# Mutants of a nanobody against ribosomal protein bS16

The target was bacterial small ribosomal subunit protein bS16.

Target sequence: MVKIRLRRMGSKFRPVYKIVAADARAPRDGKFIEALGHYNPNSKELVLNKELVEKWLSQGAKPTDTVANLLKKQK

Starting nanobody (VHH), numbered sequentially rather than by an antibody scheme: EVQLVESGGGLVQPGGSLRLSCAASGFDFALYTMSWVRQAPGKGLEWIGRILKWGRTDYNPSLKSLVTISRDNSKNTLYLQMNSLRAEDTATYYCAKGRGIGYGGGYGLDGLDYWGQGTTVTVSS

Structure prediction before any mutation:
């Protein structure tokens, strides 16, 4: 099963997240299949590759609750 | 309450074109996958296709050359353009709402939680 989830990047003191398609069995911050965007929770910057997000959704990938809420914010 | 109201059906000659509309209310239309489904007289439901939040479309392969799905999120409206219509395209056409954001199902009839009343298209000379 493929998930769309946050993967932590950068230092642990300045976290920025990559939004990724990854196998659900993979560690959250480990191997992933494809990068779909990034999110900075401090600045609130959210960047999504909408075409890739929708490719994965159409193929059955399940966003985590956190990612699903981020997707709602992007019109 | 969720409401889906189809319109634009009617009598059309073979080879003609028709655009159906579906007016949506009672939910945040822009967040959801939307589908078109049809049912010919005496037949079962046939999924036509879907359109995701940001415009990706997936179609029933047997109908892909005949139909185009689009949406206008500012008007809460879903569209079905049909071209080169044939007698076998005579059916009631339904607009249907996908369940939840990011639902990966919905290829075919799975994951459709609300349906409109349908609009009837008759293709006859």
């Amino acid at each position: 099963m493929v998930k769309i989830r946050l993967r932590r990047m950068g230092s642990k003191f300045r976290p920025v997240y990559k939004i990724v398609a990854a196998d659900a069995r993979a560690p959250r911050d480990g191997k992933f299949i494809e990068a779909l965007g990034h999110y900075n929770p401090n600045s609130k910057e959210l960047v999504l590759n909408k075409e890739l997000v929708e490719k994965w959704l159409s193929q059955g990938a399940k966003p985590t609750d956190t990612v699903a809420n981020l997707l709602k914010k992007q019109k | 309450e969720v409401q889906l109201v189809e319109s634009g059906g009617g009598l059309v000659q073979p080879g003609g074109s028709l655009r159906l509309s579906c007016a949506a209310s009672g939910f945040d239309f822009a967040l959801y996958t939307m589908s078109w489904v049809r049912q010919a007289p005496g037949k079962g439901l046939e999924w036509i296709g879907r359109i995701l939040k940001w415009g990706r479309t997936d179609y029933n392969p047997s109908l892909k050359s005949l139909v185009t799905i689009s949406r206008d999120n500012s008007k809460n409206t879903l569209y079905l353009q049909m071209n080169s219509l044939r007698a076998e395209d005579t059916a009631t056409y339904y607009c249907a709402k996908g369940r939840g954001i990011g639902y990966g199902g919905g290829y075919g009839l799975d994951g459709l939680d609300y349906w409109g009343q349908g609009t009837t298209v008759t293709v006859s000379s």

Every structure and binding outcome here came from a computed prediction, and none was measured.

## Mutant 1: W54L

W54L was predicted to weaken binding greatly. In the starting design, the binder's CDR2 residue W54 lay against target L48, K50, V53, E54, L71, Q74 and K75, and its backbone hydrogen-bonded to target E54. With leucine, no reliable complex emerged. Leucine is hydrophobic too, but it was probably too small to cover the surface spanned by the indole ring.

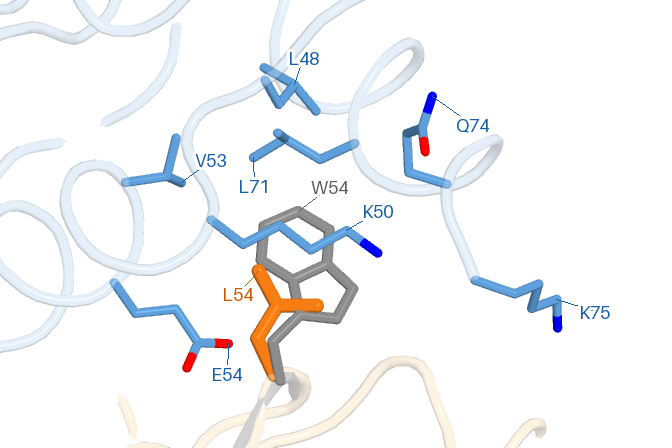
W54L overlaid on the earlier pose, with the old side chain gray, the new one orange and target residues, including L48, V53 and L71, blue. Only one of the repeated predictions is pictured each time, with dashes for its possible hydrogen bonds; the text counts only contacts that most of the models share.

## Mutant 2: W54H/D58Y

For the binder carrying W54H/D58Y, predicted association was strongly disfavored relative to the running best. Binder D58, also in CDR2, had only grazed target S58, and the mutant could not be placed with confidence. A smaller, more polar ring at position 54 plausibly suited the hydrophobic patch poorly, although the two mutations were not separated.

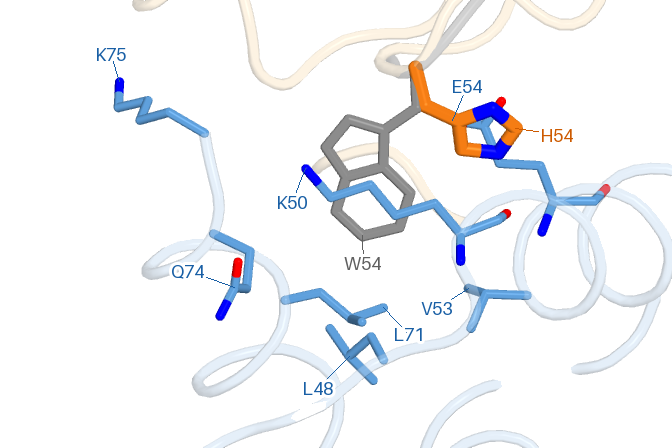
W54H overlaid on the earlier pose, near target L48, V53, E54 and L71.

## Mutant 3: D28E/G55Y

Bearing D28E/G55Y, the binder was predicted to bind much less strongly. Its D28, in CDR1, had made no persistent contact, while the backbone of G55, in CDR2, had hydrogen-bonded to target E54. The mutant's binding mode was uncertain, and either mutation could have been responsible.

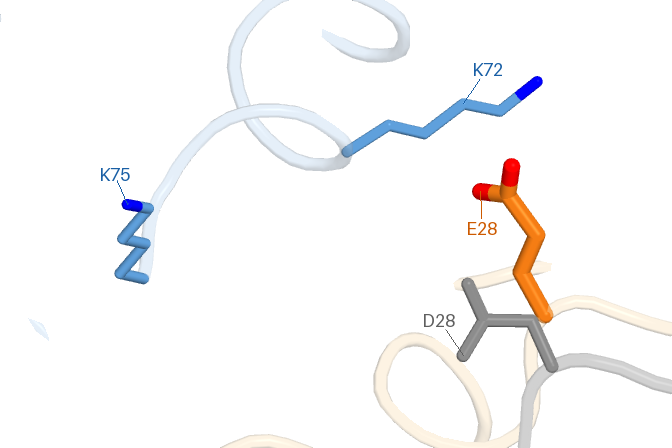
D28E with target K72 and K75.

## Mutant 4: A30Y/G104Q

Swapping in A30Y/G104Q left a far weaker predicted binder, with no dependable pose. Binder A30, in CDR1, had lacked a steady contact, and G104, in CDR3, had only brushed target L57, G60, A61 and K62. Added bulk may have crowded the interface edge or reshaped a loop, but the contacts did not explain the loss.

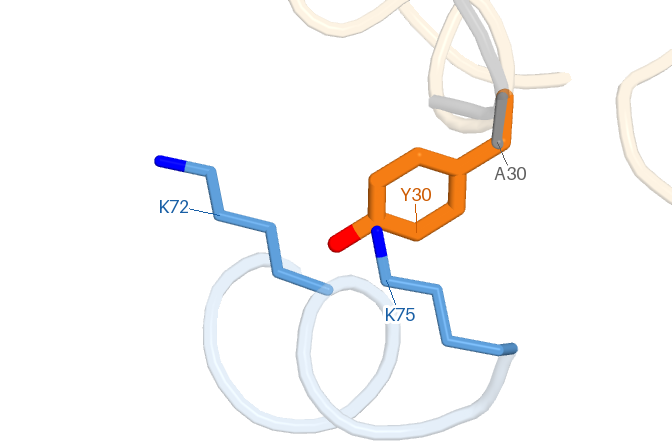
A30Y overlaid on the earlier pose, with target K72 and K75.

## Mutant 5: K53W/R56Y

K53W/R56Y sharply weakened predicted binding. Both CDR2 residues had formed backbone hydrogen bonds to target E54. Binder K53 had also bonded to the backbone of target L71 and Q74, while R56 had rested along target E54, K55 and S58 and hydrogen-bonded to S58. No convincing complex remained. The aromatic replacements probably could not reproduce the polar contacts of these long, flexible, positively charged side chains.

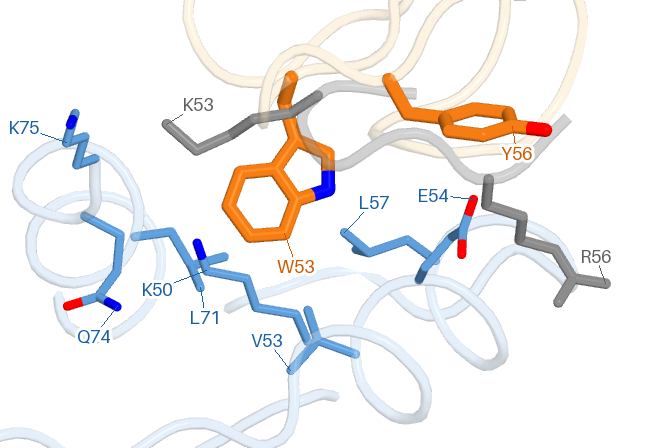
K53W/R56Y with target residues including E54, L71 and Q74.

## Mutant 6: L52N

With L52N, modelled association was heavily disfavored relative to the running best. Binder L52, in CDR2, had sat against E54 and S58 on a target helix, and the mutant found no clear placement. Asparagine is similar in size but polar, which suggested that this position needed a nonpolar surface.

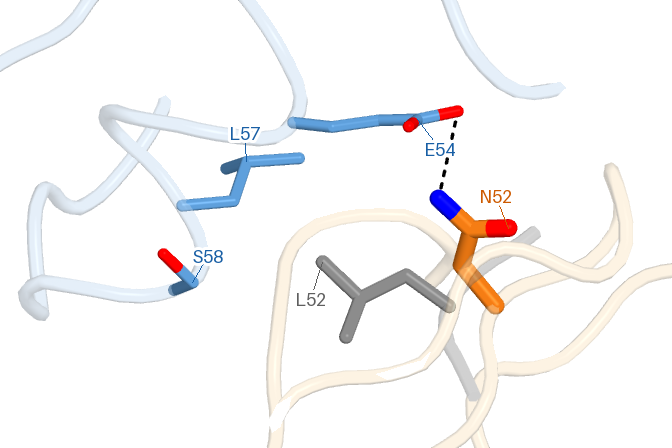
L52N with target E54, L57 and S58.

## Mutant 7: D28Y

Bearing D28Y, the binder was expected to bind far less strongly, and its pose was unresolved. Binder D28 had held no steady contact, so the contacts offered no explanation. Its negative charge may have complemented nearby target K75, or its small size may have suited the CDR1 loop.

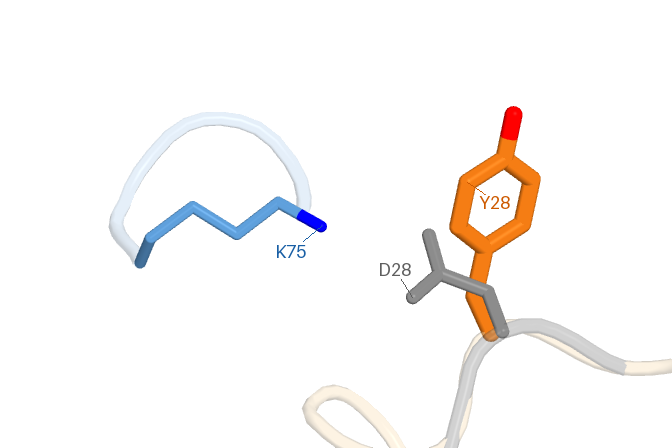
D28Y overlaid on the earlier pose, with target K75.

## Mutant 8: L52N/G104Y

Introducing L52N/G104Y gave a much weaker predicted binder with no trustworthy pose. It removed the leucine that met target E54 and S58 and put a large ring where the binder had skimmed target L57 and G60 to K62. L52N alone had already caused a large loss, so the effect of G104Y could not be judged.

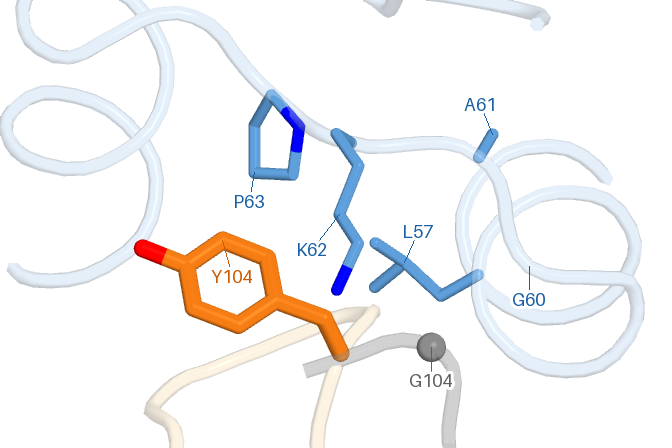
G104Y overlaid on the earlier pose, with target L57, G60, A61, K62 and P63.

## Mutant 9: R50N/W54S

R50N/W54S was computed to weaken binding severely. Binder R50, in CDR2, had leaned on target S58 and hydrogen-bonded to its backbone. Asparagine probably lacked the reach for that bond, and serine offered little to replace the broad face of binder W54. The complex was no longer well defined.

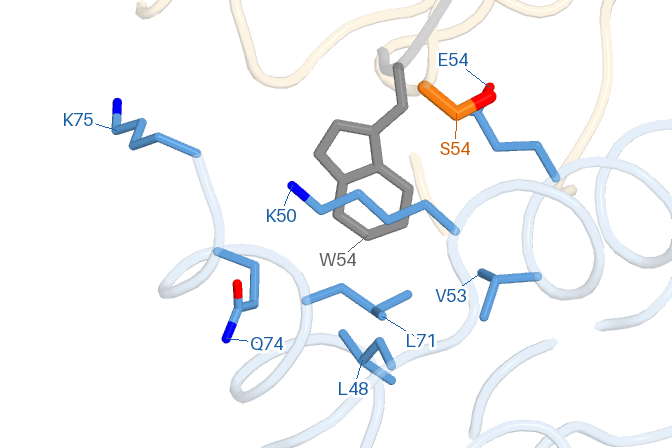
W54S overlaid on the earlier pose, near target L48, K50, V53 and L71.

## Mutant 10: W54Y

For the binder carrying W54Y, predicted association was strongly disfavored relative to the running best. Even this conservative exchange yielded no reliable pose. An aromatic ring alone was apparently insufficient, and the patch around target L48, V53 and L71 seemed to need the size and shape of tryptophan.

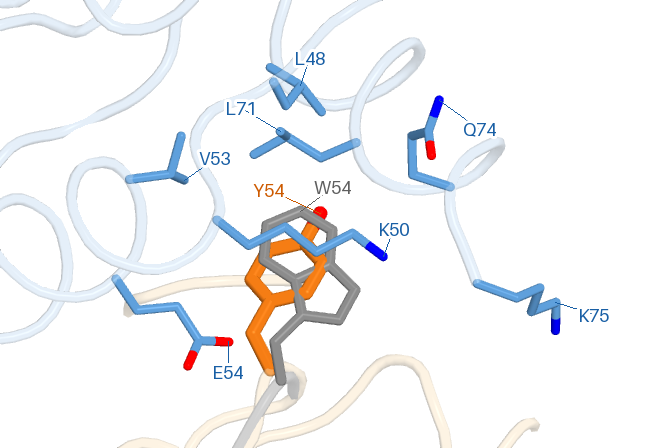
W54Y overlaid on the earlier pose, near target L48, V53, L71 and Q74.

## Mutant 11: W54L/R56Y

Bearing W54L/R56Y, the binder was predicted to bind much less strongly and could not be positioned reliably. It lost both the indole and the arginine that had run along target E54, K55 and S58. W54L alone could account for the result. The starting design remained the running best.

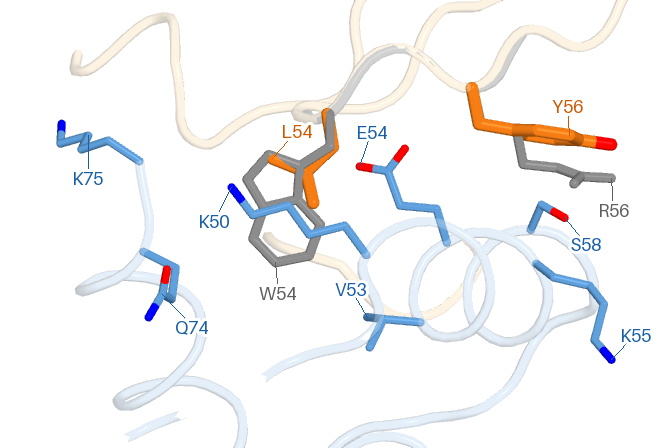
W54L/R56Y overlaid on the earlier pose, near target V53, E54, K55 and S58.

## Mutant 12: G55H

Swapping in G55H made the nanobody a stronger predicted binder. The glycine's backbone hydrogen bond to target E54 gave way to a glancing contact from histidine. Elsewhere, binder D58 gained a hydrogen bond to target S58, while binder R50 stopped packing against that serine. Since histidine itself touched so little, the benefit may have come from a small resettling of CDR2. G55H was carried forward.

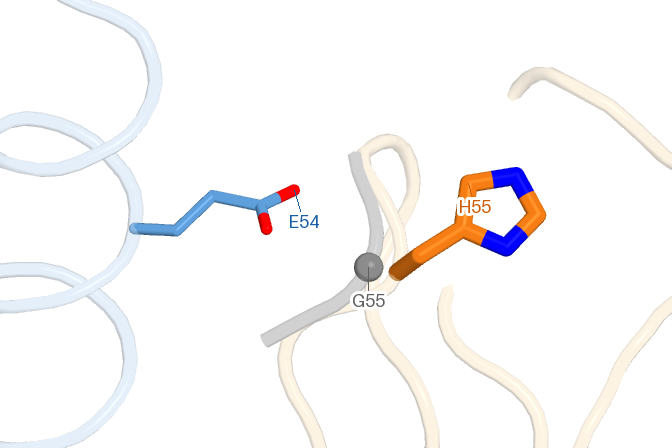
G55H with target E54.

## Mutant 13: Y103G/G106N

Y103G/G106N improved predicted binding over the G55H design. In CDR3, binder Y103 had rested against target K62, whereas the new glycine only grazed target L57. Position 106 made no lasting contact before or after. The contacts did not explain the gain, which might have reflected a change in loop shape, and neither mutation could be credited alone. Both joined G55H in the running best.

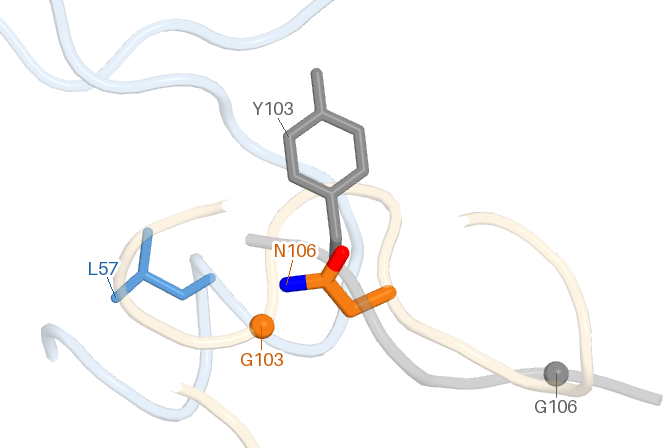
Y103G/G106N with target L57, the previous binder overlaid on the new pose.

## Mutant 14: W54L/R56Y

With W54L/R56Y on this new background, modelled association was heavily disfavored relative to the running best. Binder W54 had still covered the patch around target L48, V53 and L71, and now also hydrogen-bonded to the backbone of target K75. Binder R56 had kept its contacts. The mutant again lacked a credible pose, so the accumulated mutations did not appear to compensate for losing this pair.

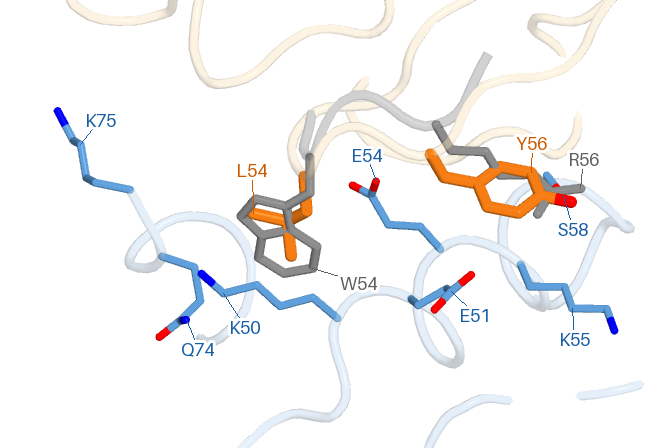
W54L/R56Y with target residues including K50, E54, S58 and K75.

## Mutant 15: W54S/I101P

Bearing W54S/I101P, the binder was computed to bind far less strongly, with no settled placement. Binder I101, in CDR3, had made a hydrophobic contact with target L71, which binder W54 also touched. Proline may have distorted CDR3, but losing the indole was probably enough by itself.

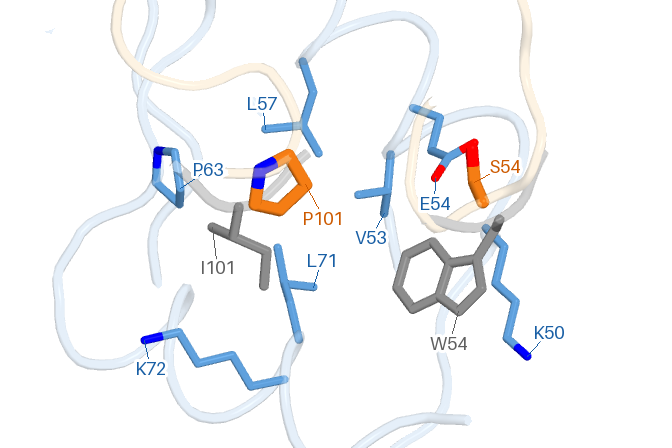
W54S/I101P overlaid on the earlier pose, near target V53, L57, P63 and L71.

## Mutant 16: L52V

Introducing L52V left a much weaker predicted binder whose pose was uncertain. In the running best, binder L52 had lain against target E54. Valine is nonpolar but shorter and branched closer to the backbone. Together with L52N, this suggested that the position needed reach as well as hydrophobicity.

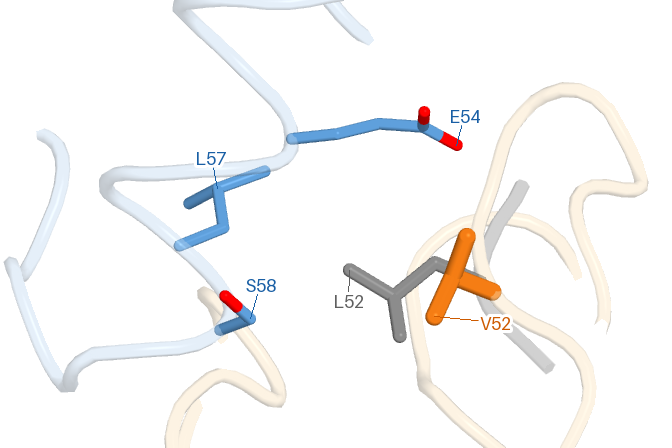
L52V with target E54, L57 and S58.

## Mutant 17: W54L/I101P

W54L/I101P greatly weakened predicted binding, and no reliable complex formed. Both replaced side chains had contacted target L71. Because W54L had been damaging alone in the starting design, the result did not show whether binder position 101 could tolerate proline.

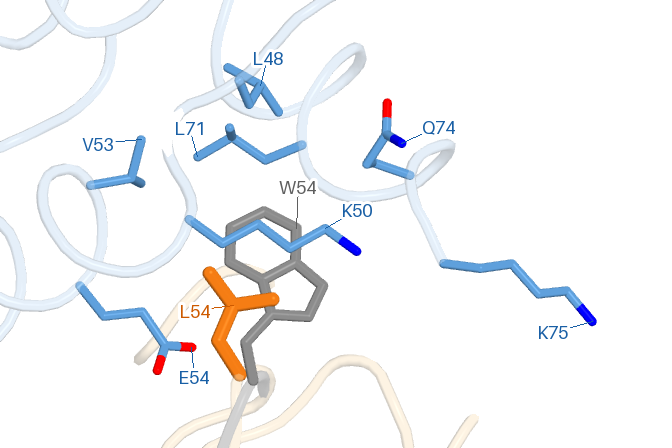
W54L overlaid on the earlier pose, near target L48, V53, L71 and K75.

## Mutant 18: L31G/L52F

For the binder carrying L31G/L52F, predicted association was favored over the running best. Binder F52 lay against target E54, L57 and S58, where leucine had met only E54. In CDR1, the packing of binder L31 against target K72 dwindled to a light touch from glycine, while binder K53 gained a hydrogen bond to the K72 backbone. Wider nonpolar coverage of the helix would fit the L52N and L52V results, but L31G may also have helped by making room. Both mutations were kept.

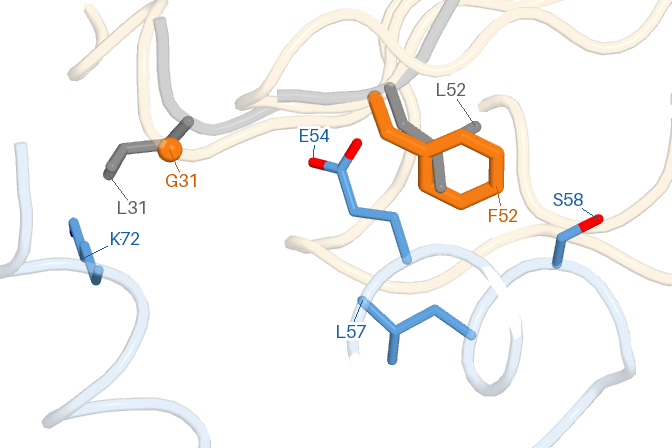
L31G/L52F with target E54, L57, S58 and K72.

## L31G/L52F/G55H/Y103G/G106N

Mutant 18, which also carried the mutations of mutants 12 and 13, was the best overall. Its predicted binding was far better than that of the starting design, and its interface was modelled with confidence.

Final sequence: EVQLVESGGGLVQPGGSLRLSCAASGFDFAGYTMSWVRQAPGKGLEWIGRIFKWHRTDYNPSLKSLVTISRDNSKNTLYLQMNSLRAEDTATYYCAKGRGIGGGGNYGLDGLDYWGQGTTVTVSS

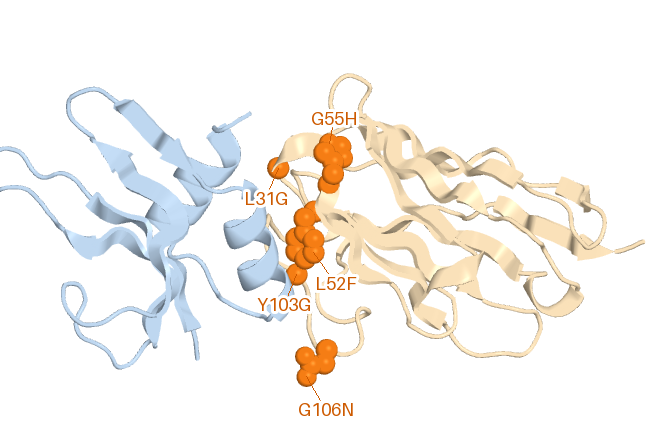
The whole final complex, with the target pale blue, the binder pale orange and the side chains that differ from the start as orange spheres.

## What this target wants from a binder

The predictions favored an interface carried by CDR2. Tryptophan at binder position 54 covered the patch around target L48, V53 and L71 and hydrogen-bonded to the K75 backbone. Position 52 suited a sizeable nonpolar side chain against the target helix, with phenylalanine in the best design.

Polar contacts surrounded this core. The backbones of binder K53, W54 and R56 hydrogen-bonded to target E54, and K53 also reached the backbone of target K72 and Q74. Binder R50, R56 and D58 all hydrogen-bonded to target S58. At the edges, binder I101 met target L71, and binder D28 met target K72. Support for the side chains at 50, 53, 56, 58 and 101 came only from contacts and paired mutations.

The predictions also favored histidine at binder position 55 and the pair Y103G/G106N, although these made little direct contact. They disfavored every tested replacement of W54, asparagine or valine at 52, tyrosine at 28, aromatics at 53 and 56 together, and the bulkier pair A30Y/G104Q.